# Editing a nanobody against an RNase H type-1 domain protein

The target is an RNase H type-1 domain-containing protein from the Microgenomates group, possibly just one domain of it. The binder is a 115-residue nanobody.

Target sequence: MKLSIFCDGGARGNPGPAATGFVVKDHTGHILHQHSEAIGTATNNVAEYRAVLSALQWLIPQLDARRYQLDAVNFFLDSALVVNQLNGRFKIKSAHLRDLIVQVKILESKVTAPITYTAIPRTQNSQADSLVNQALDSSFL

Starting design: QVQLVESGGGLVQAGGSLRLSCAASGFTDPPNTIAWYRQAPGKEREWVAAITIGWGFTKYADSVKGRFTISRDNAKNTVYLQMNSLKPEDTAVYYCYVATIEEYWGQGTQVTVSA

All structures and binding outcomes here come from computation, not measurement. Numbering is sequential along each chain, with no antibody scheme, and residues are the binder's unless marked as the target's.

In the starting design, CDR1 hydrogen bonds to target N87, R89 and I115. In CDR2, W55 and F57 lie against the helix carrying target K105, while K59 reaches the backbone at that helix's end. Framework residues Y37 and W47 meet target D71 and the T112 to P114 loop, and CDR3 touches target K2 and I120. Each trial edits the baseline, the best design so far.

## Along the target's strands

Trial 1 combines A50D and T100N. A50 in CDR2 packs against target P114, and T100 in CDR3 grazes target F76 and T118. The variant comes out far behind in the prediction, with no reliable pose. Burying a carboxylate against proline would be costly, although the two edits cannot be separated.

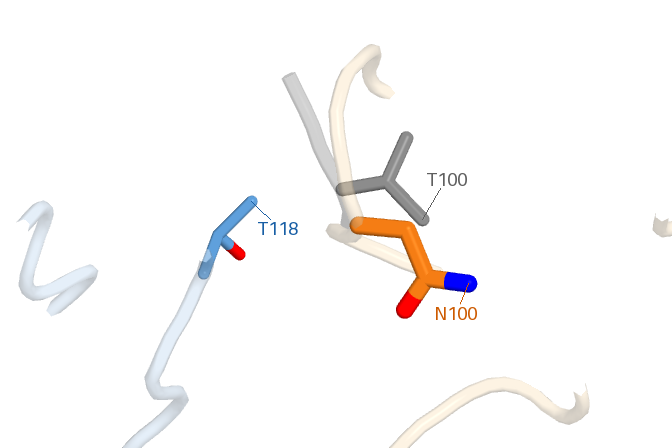
T100N near target T118, with the variant laid onto the earlier pose; close-ups show old side chains in gray, new ones in orange and target residues in blue. Here and below, any dashes link polar atoms that lie close in one sampled model; some don't hold up in repeat predictions, and the text doesn't count them.

Trial 2 makes Y97Q, replacing a CDR3 ring that rests on target K2. Predicted affinity rises, and Y97Q enters the baseline. Q97 has no lasting target contact, Y37 stops packing on target D71, and K59 loses its bond to target A113. These losses do not explain the gain.

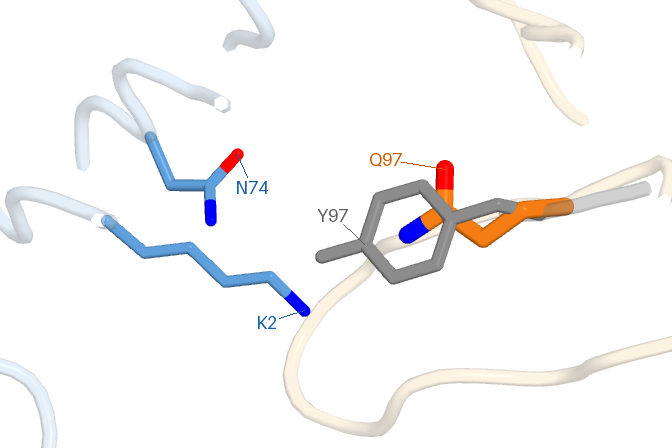
Y97Q with target K2 and N74.

Trial 3 pairs T33Q with T100D. T33 hydrogen bonds to the backbone of target I115 and packs on target T116, while T100 only brushes the target. The pair ranks higher, and both edits are kept. Both new side chains touch lightly. W47 gains a backbone hydrogen bond to target D71, while N32 loses its bond to target N87 and A50 loosens from target P114. The binder may sit slightly differently, but neither edit can be credited alone.

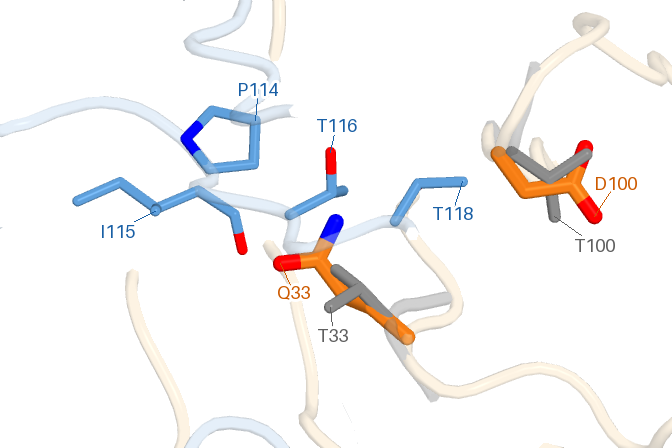
T33Q and T100D with target P114, I115, T116 and T118.

## CDR2 at target L86 and P114

Trial 4 tests W55Q. The tryptophan hydrogen bonds to the backbone of target L86 and packs against target N87, G88, I101 and K105. Predicted affinity falls sharply, and no convincing pose emerges. Glutamine can still donate a hydrogen bond, so the missing ingredient is probably the broad indole surface.

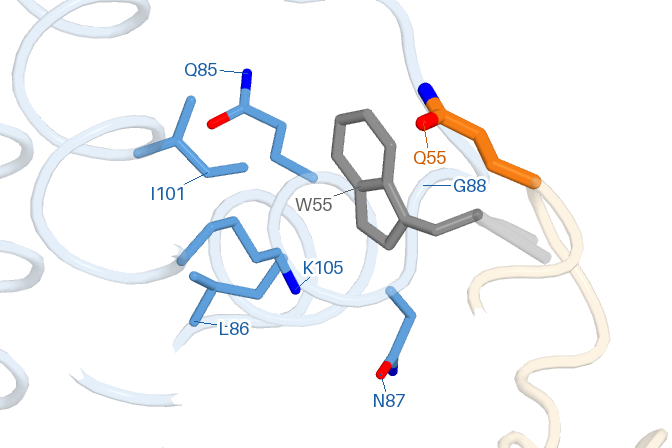
W55Q among target Q85, L86, N87, G88, I101 and K105.

In trial 5, A50S adds a hydroxyl to a side chain that now just reaches target P114. This variant ranks lower. S50 touches the proline just as lightly, and W47 loses both its hydrogen bond and its packing with target D71. A polar group may be poorly satisfied beside the nonpolar proline ring.

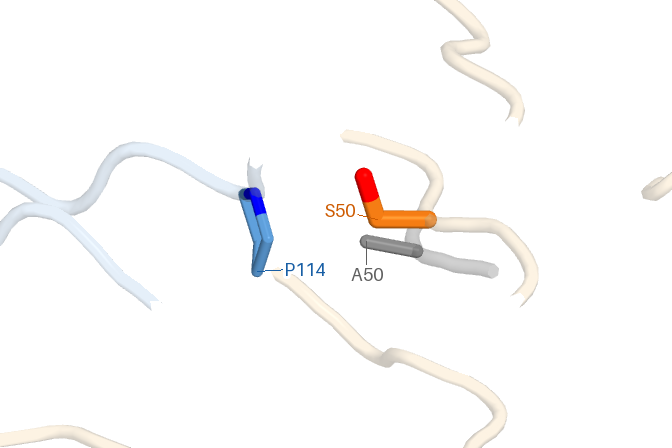
A50S beside target P114.

## CDR1 at target N87 and R89

Trial 6 brings together P31S and Q33K. The backbone of P31 hydrogen bonds to target R89, and Q33 skims target P114, I115 and T116. The design drops far behind in the prediction and has no dependable pose. Serine may loosen the loop, or lysine may bring a charge with no partner.

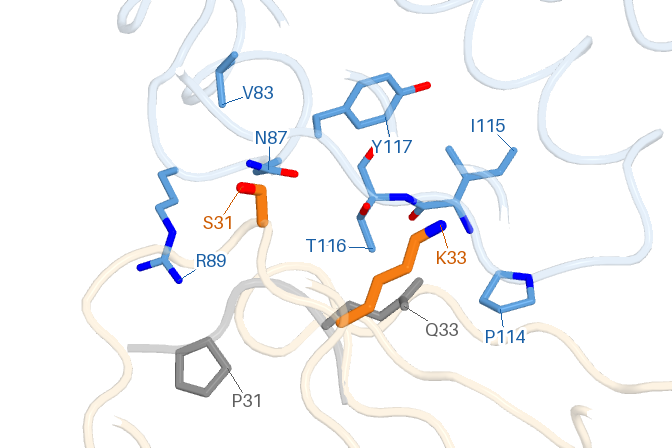
Q33K and P31S, laid onto the earlier pose, with target N87, R89 and P114 to Y117.

Trial 7 makes N32E and E103R. N32 packs on target N87 and hydrogen bonds to target R89, while E103 in CDR3 forms a salt bridge with target K2. The result ranks far lower, without a trustworthy pose. Arginine would turn attraction to that lysine into repulsion, and glutamate may be too long for position 32. Either could be responsible.

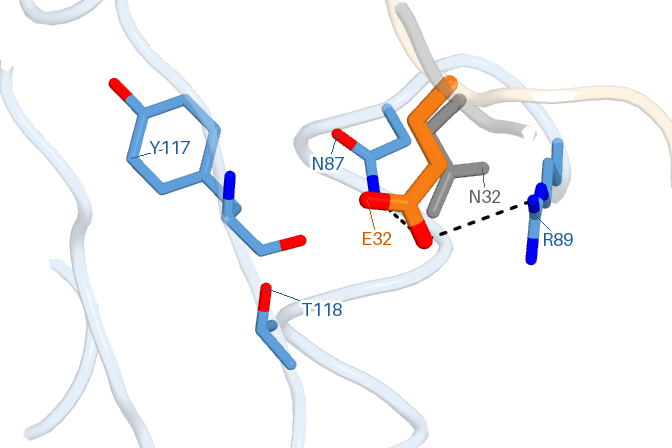
N32E with target N87, R89, Y117 and T118.

Trial 8 applies N32L and Q33L, replacing the amide that bonds to target R89 and the one near target I115. Predicted affinity falls steeply, and the pose is uncertain. Leucine side chains cannot hydrogen bond, which plausibly suits this polar patch badly, though the cost of each edit is unknown.

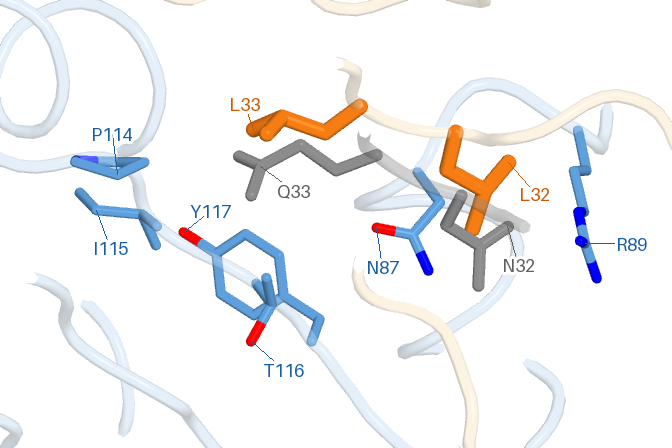
N32L and Q33L with target N87, R89 and P114 to Y117.

## Around target G88, V111 and T118

Trial 9 couples G54A with D100N. G54 in CDR2 makes glancing contact with target N87 and G88, as D100 does with target F76 and T118. The ranking is essentially unchanged, so the baseline stays. A54 packs on target G88, and N100 touches as lightly as aspartate did. Unless the effects cancel, position 54 has room for a methyl and position 100 needs no charge.

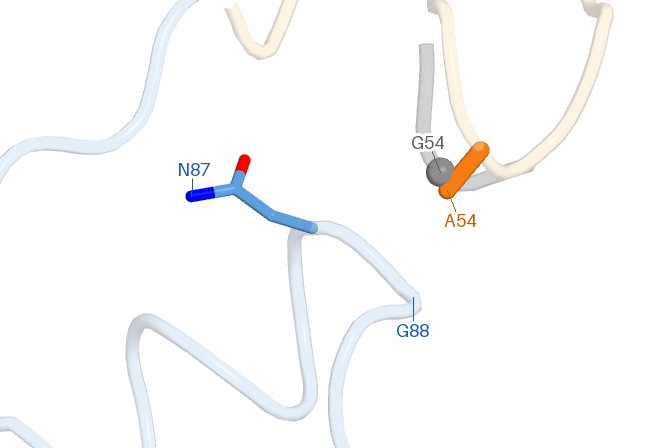
G54A beside target N87 and G88.

Trial 10 tries P30R with D100T. P30 bonds through its backbone to target R89, and D100 sits lightly by target F76 and T118. The pair comes out behind in the prediction. R30 keeps the backbone bond but puts a positive charge close to target R89, while T100 adds no contact. Repulsion is a likely contributor, though D100T may share the cost.

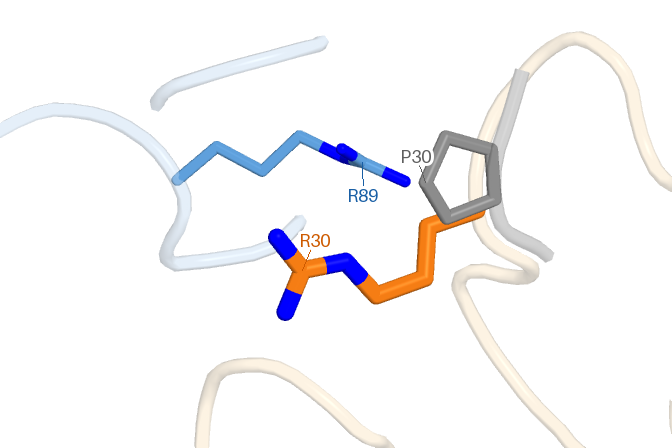
P30R next to target R89.

Trial 11 is K59A, removing a CDR2 amine that hydrogen bonds to the backbone of target E108 and V111. The variant ranks much lower and finds no settled pose. Carbonyls exposed at the end of a helix are good partners for a lysine, and alanine can neither reach nor bond to them, which probably explains the loss.

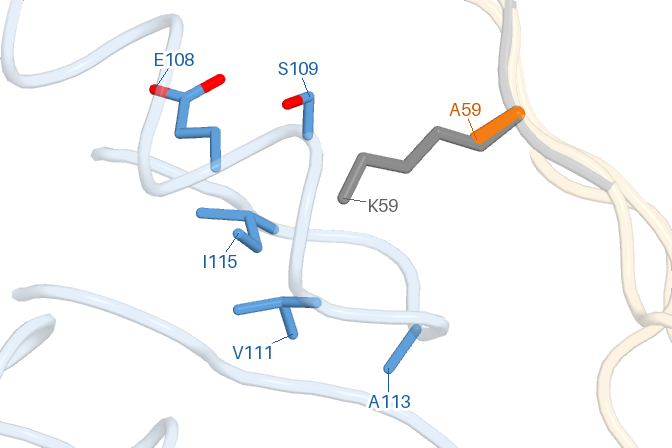
K59A, laid onto the earlier pose, with target E108, S109, V111, A113 and I115.

## CDR1 and CDR3 across the strands

Trial 12 joins P31D to D100N. P31 has its backbone bond to target R89, and D100 only grazes the target. Predicted affinity falls a long way, and the pose shifts. D31 bonds to target N87, N100 packs on target T116, and R45 forms a salt bridge with target D71, among other new contacts. However, P30, P31 and N32 all let go of target R89. Since D100N was tolerated in trial 9, losing the loop-stiffening proline is the likelier cause.

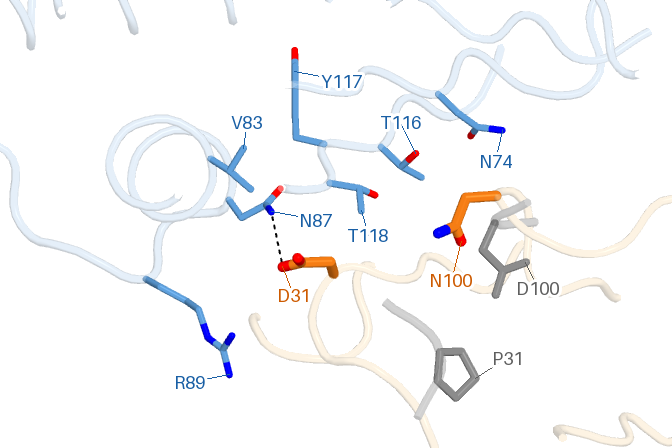
P31D and D100N, with the old binder laid onto the new pose, near target N87, R89, T116 and T118.

Trial 13 makes Q33Y, where the glutamine lightly meets target P114 to T116. The design comes out well behind in the prediction, with no credible pose. A rigid aromatic ring may be too bulky for a space that accepts threonine or glutamine.

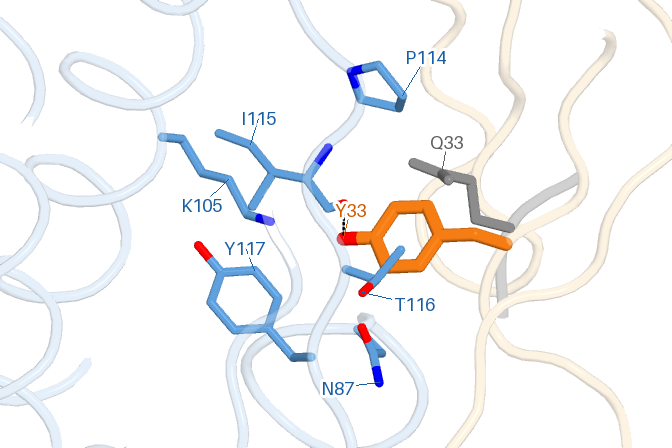
Q33Y with target N87, K105 and P114 to Y117.

Trial 14 restores two starting residues through Q97Y and D100T. Q97 has no persistent contact, and D100 has only faint ones. The variant ranks lower. Y97 just reaches target K2 and T100 still touches lightly, while W47 loses its hold on target D71 and the binder's I101 stops packing on target T118. The direction agrees with trial 2, though the threonine may also matter.

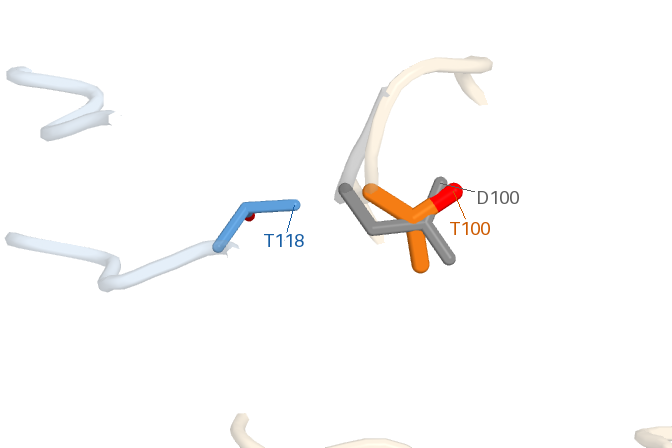
D100T near target T118.

## CDR2 and its neighbouring loops

Trial 15 combines G54M and I101V. G54 brushes target N87 and G88, and the binder's I101 packs on target T118. The pair comes out ahead in the prediction and becomes the baseline. M54 packs across target N87, G88 and R89, while V101 lightly touches target T118 and A119. Q33 gains a hydrogen bond to the backbone of target I115, and A50 packs on target P114 again. Methionine's flexible chain plausibly covers loop surface that alanine could not, but its share of the gain is not isolated.

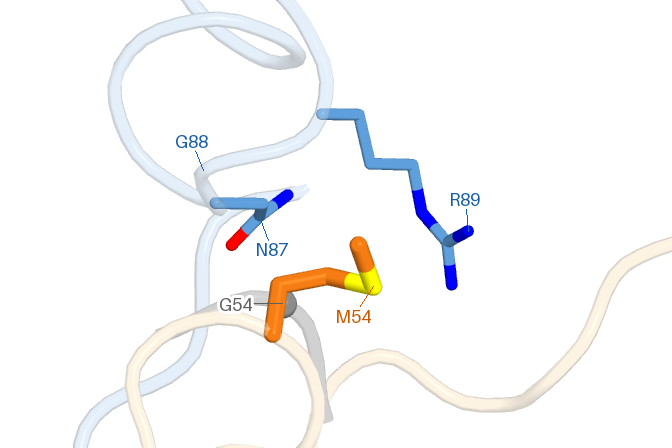
G54M against target N87, G88 and R89.

Trial 16 makes P30N and V101I. P30 bonds through its backbone to target R89, and V101 skims target T118 and A119. Predicted affinity falls. N30 keeps the backbone bond, the restored isoleucine packs on target T118, and K59 regains its bond to target A113. But Q33 loses its bond to target I115, and Y37 stops packing on target D71. A looser CDR1 or the larger side chain at 101 could be unsettling the fit.

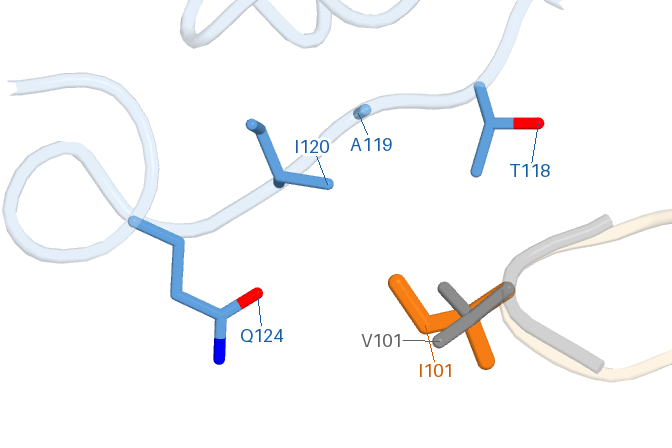
V101I with target T118, A119, I120 and Q124.

Trial 17 tests A50V, enlarging the side chain that packs on target P114. It ranks below the baseline. V50 still packs there and K59 gains the bond to target A113, but Q33 loses its bond to target I115, and the contacts of Y37 and W47 with target D71 thin out. With serine also behind, the position seems to have little room beyond a methyl.

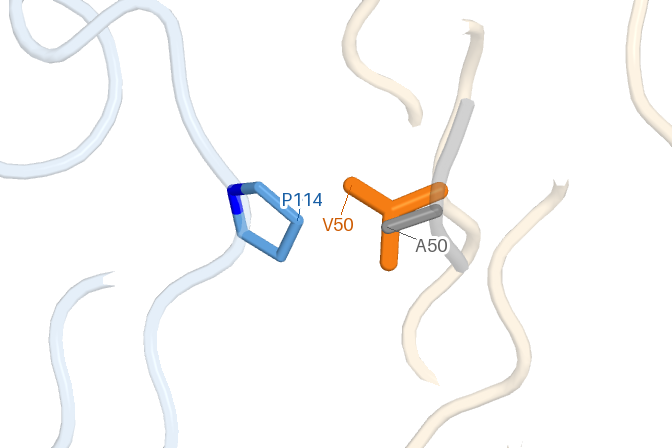
A50V against target P114.

Trial 18 pairs W55Y with K59V. W55 bonds to target L86 and packs between target N87, G88, I101 and K105, while K59 bonds to target E108 and V111. The design falls far behind in the prediction and takes a different pose. Y55 now meets target K2, A72, P114 and T116, and V59 packs on target F76. The original placement probably depends on the contacts given up, and this pair cannot show whether tyrosine alone would be tolerated.

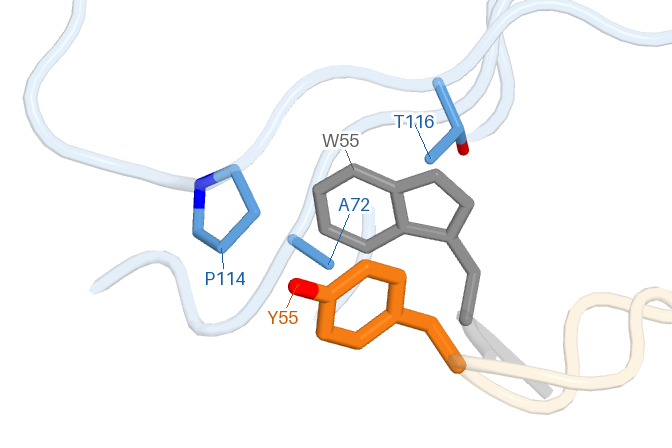
W55Y, with the old binder laid onto the new pose, near target A72, P114 and T116.

## What the target wants from a binder

The best design is the one from trial 15, carrying T33Q, G54M, Y97Q, T100D and I101V. It ranks far above the start, and its interface is predicted with confidence.

Final design: QVQLVESGGGLVQAGGSLRLSCAASGFTDPPNQIAWYRQAPGKEREWVAAITIMWGFTKYADSVKGRFTISRDNAKNTVYLQMNSLKPEDTAVYYCQVADVEEYWGQGTQVTVSA

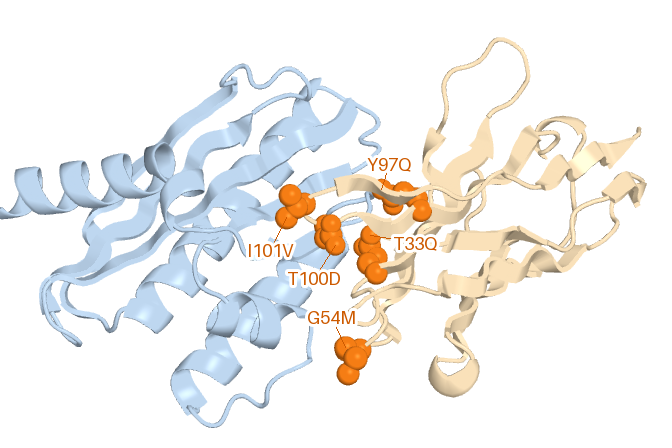
The final complex, with the target in pale blue, the binder in pale orange and side chains that differ from the start as orange spheres.

The predictions favor two CDR2 anchors: tryptophan at 55, packing between the target's G88 loop and K105 helix while bonding to target L86, and lysine at 59, reaching the backbone of target E108 and V111. Position 50 does best as alanine against target P114, and position 97 does better as glutamine than as tyrosine. Methionine at 54, valine at 101 and aspartate at 100 are supported only in combination.

In CDR1, the favored designs keep prolines at 30 and 31 and asparagine at 32, all bonding to target R89, with glutamine at 33 beside the backbone of target I115. E103 pairs with target K2. Y37, W47 and F57 complete the interface, though no trial edits them.

The predictions argue against shrinking either anchor, enlarging position 50 or placing a ring at 33. Less certainly, they disfavor replacing the CDR1 prolines, putting leucines at 32 and 33, and bringing positive charge near target R89 or K2. New contacts alone are a poor guide, since several variants gain some and still rank lower.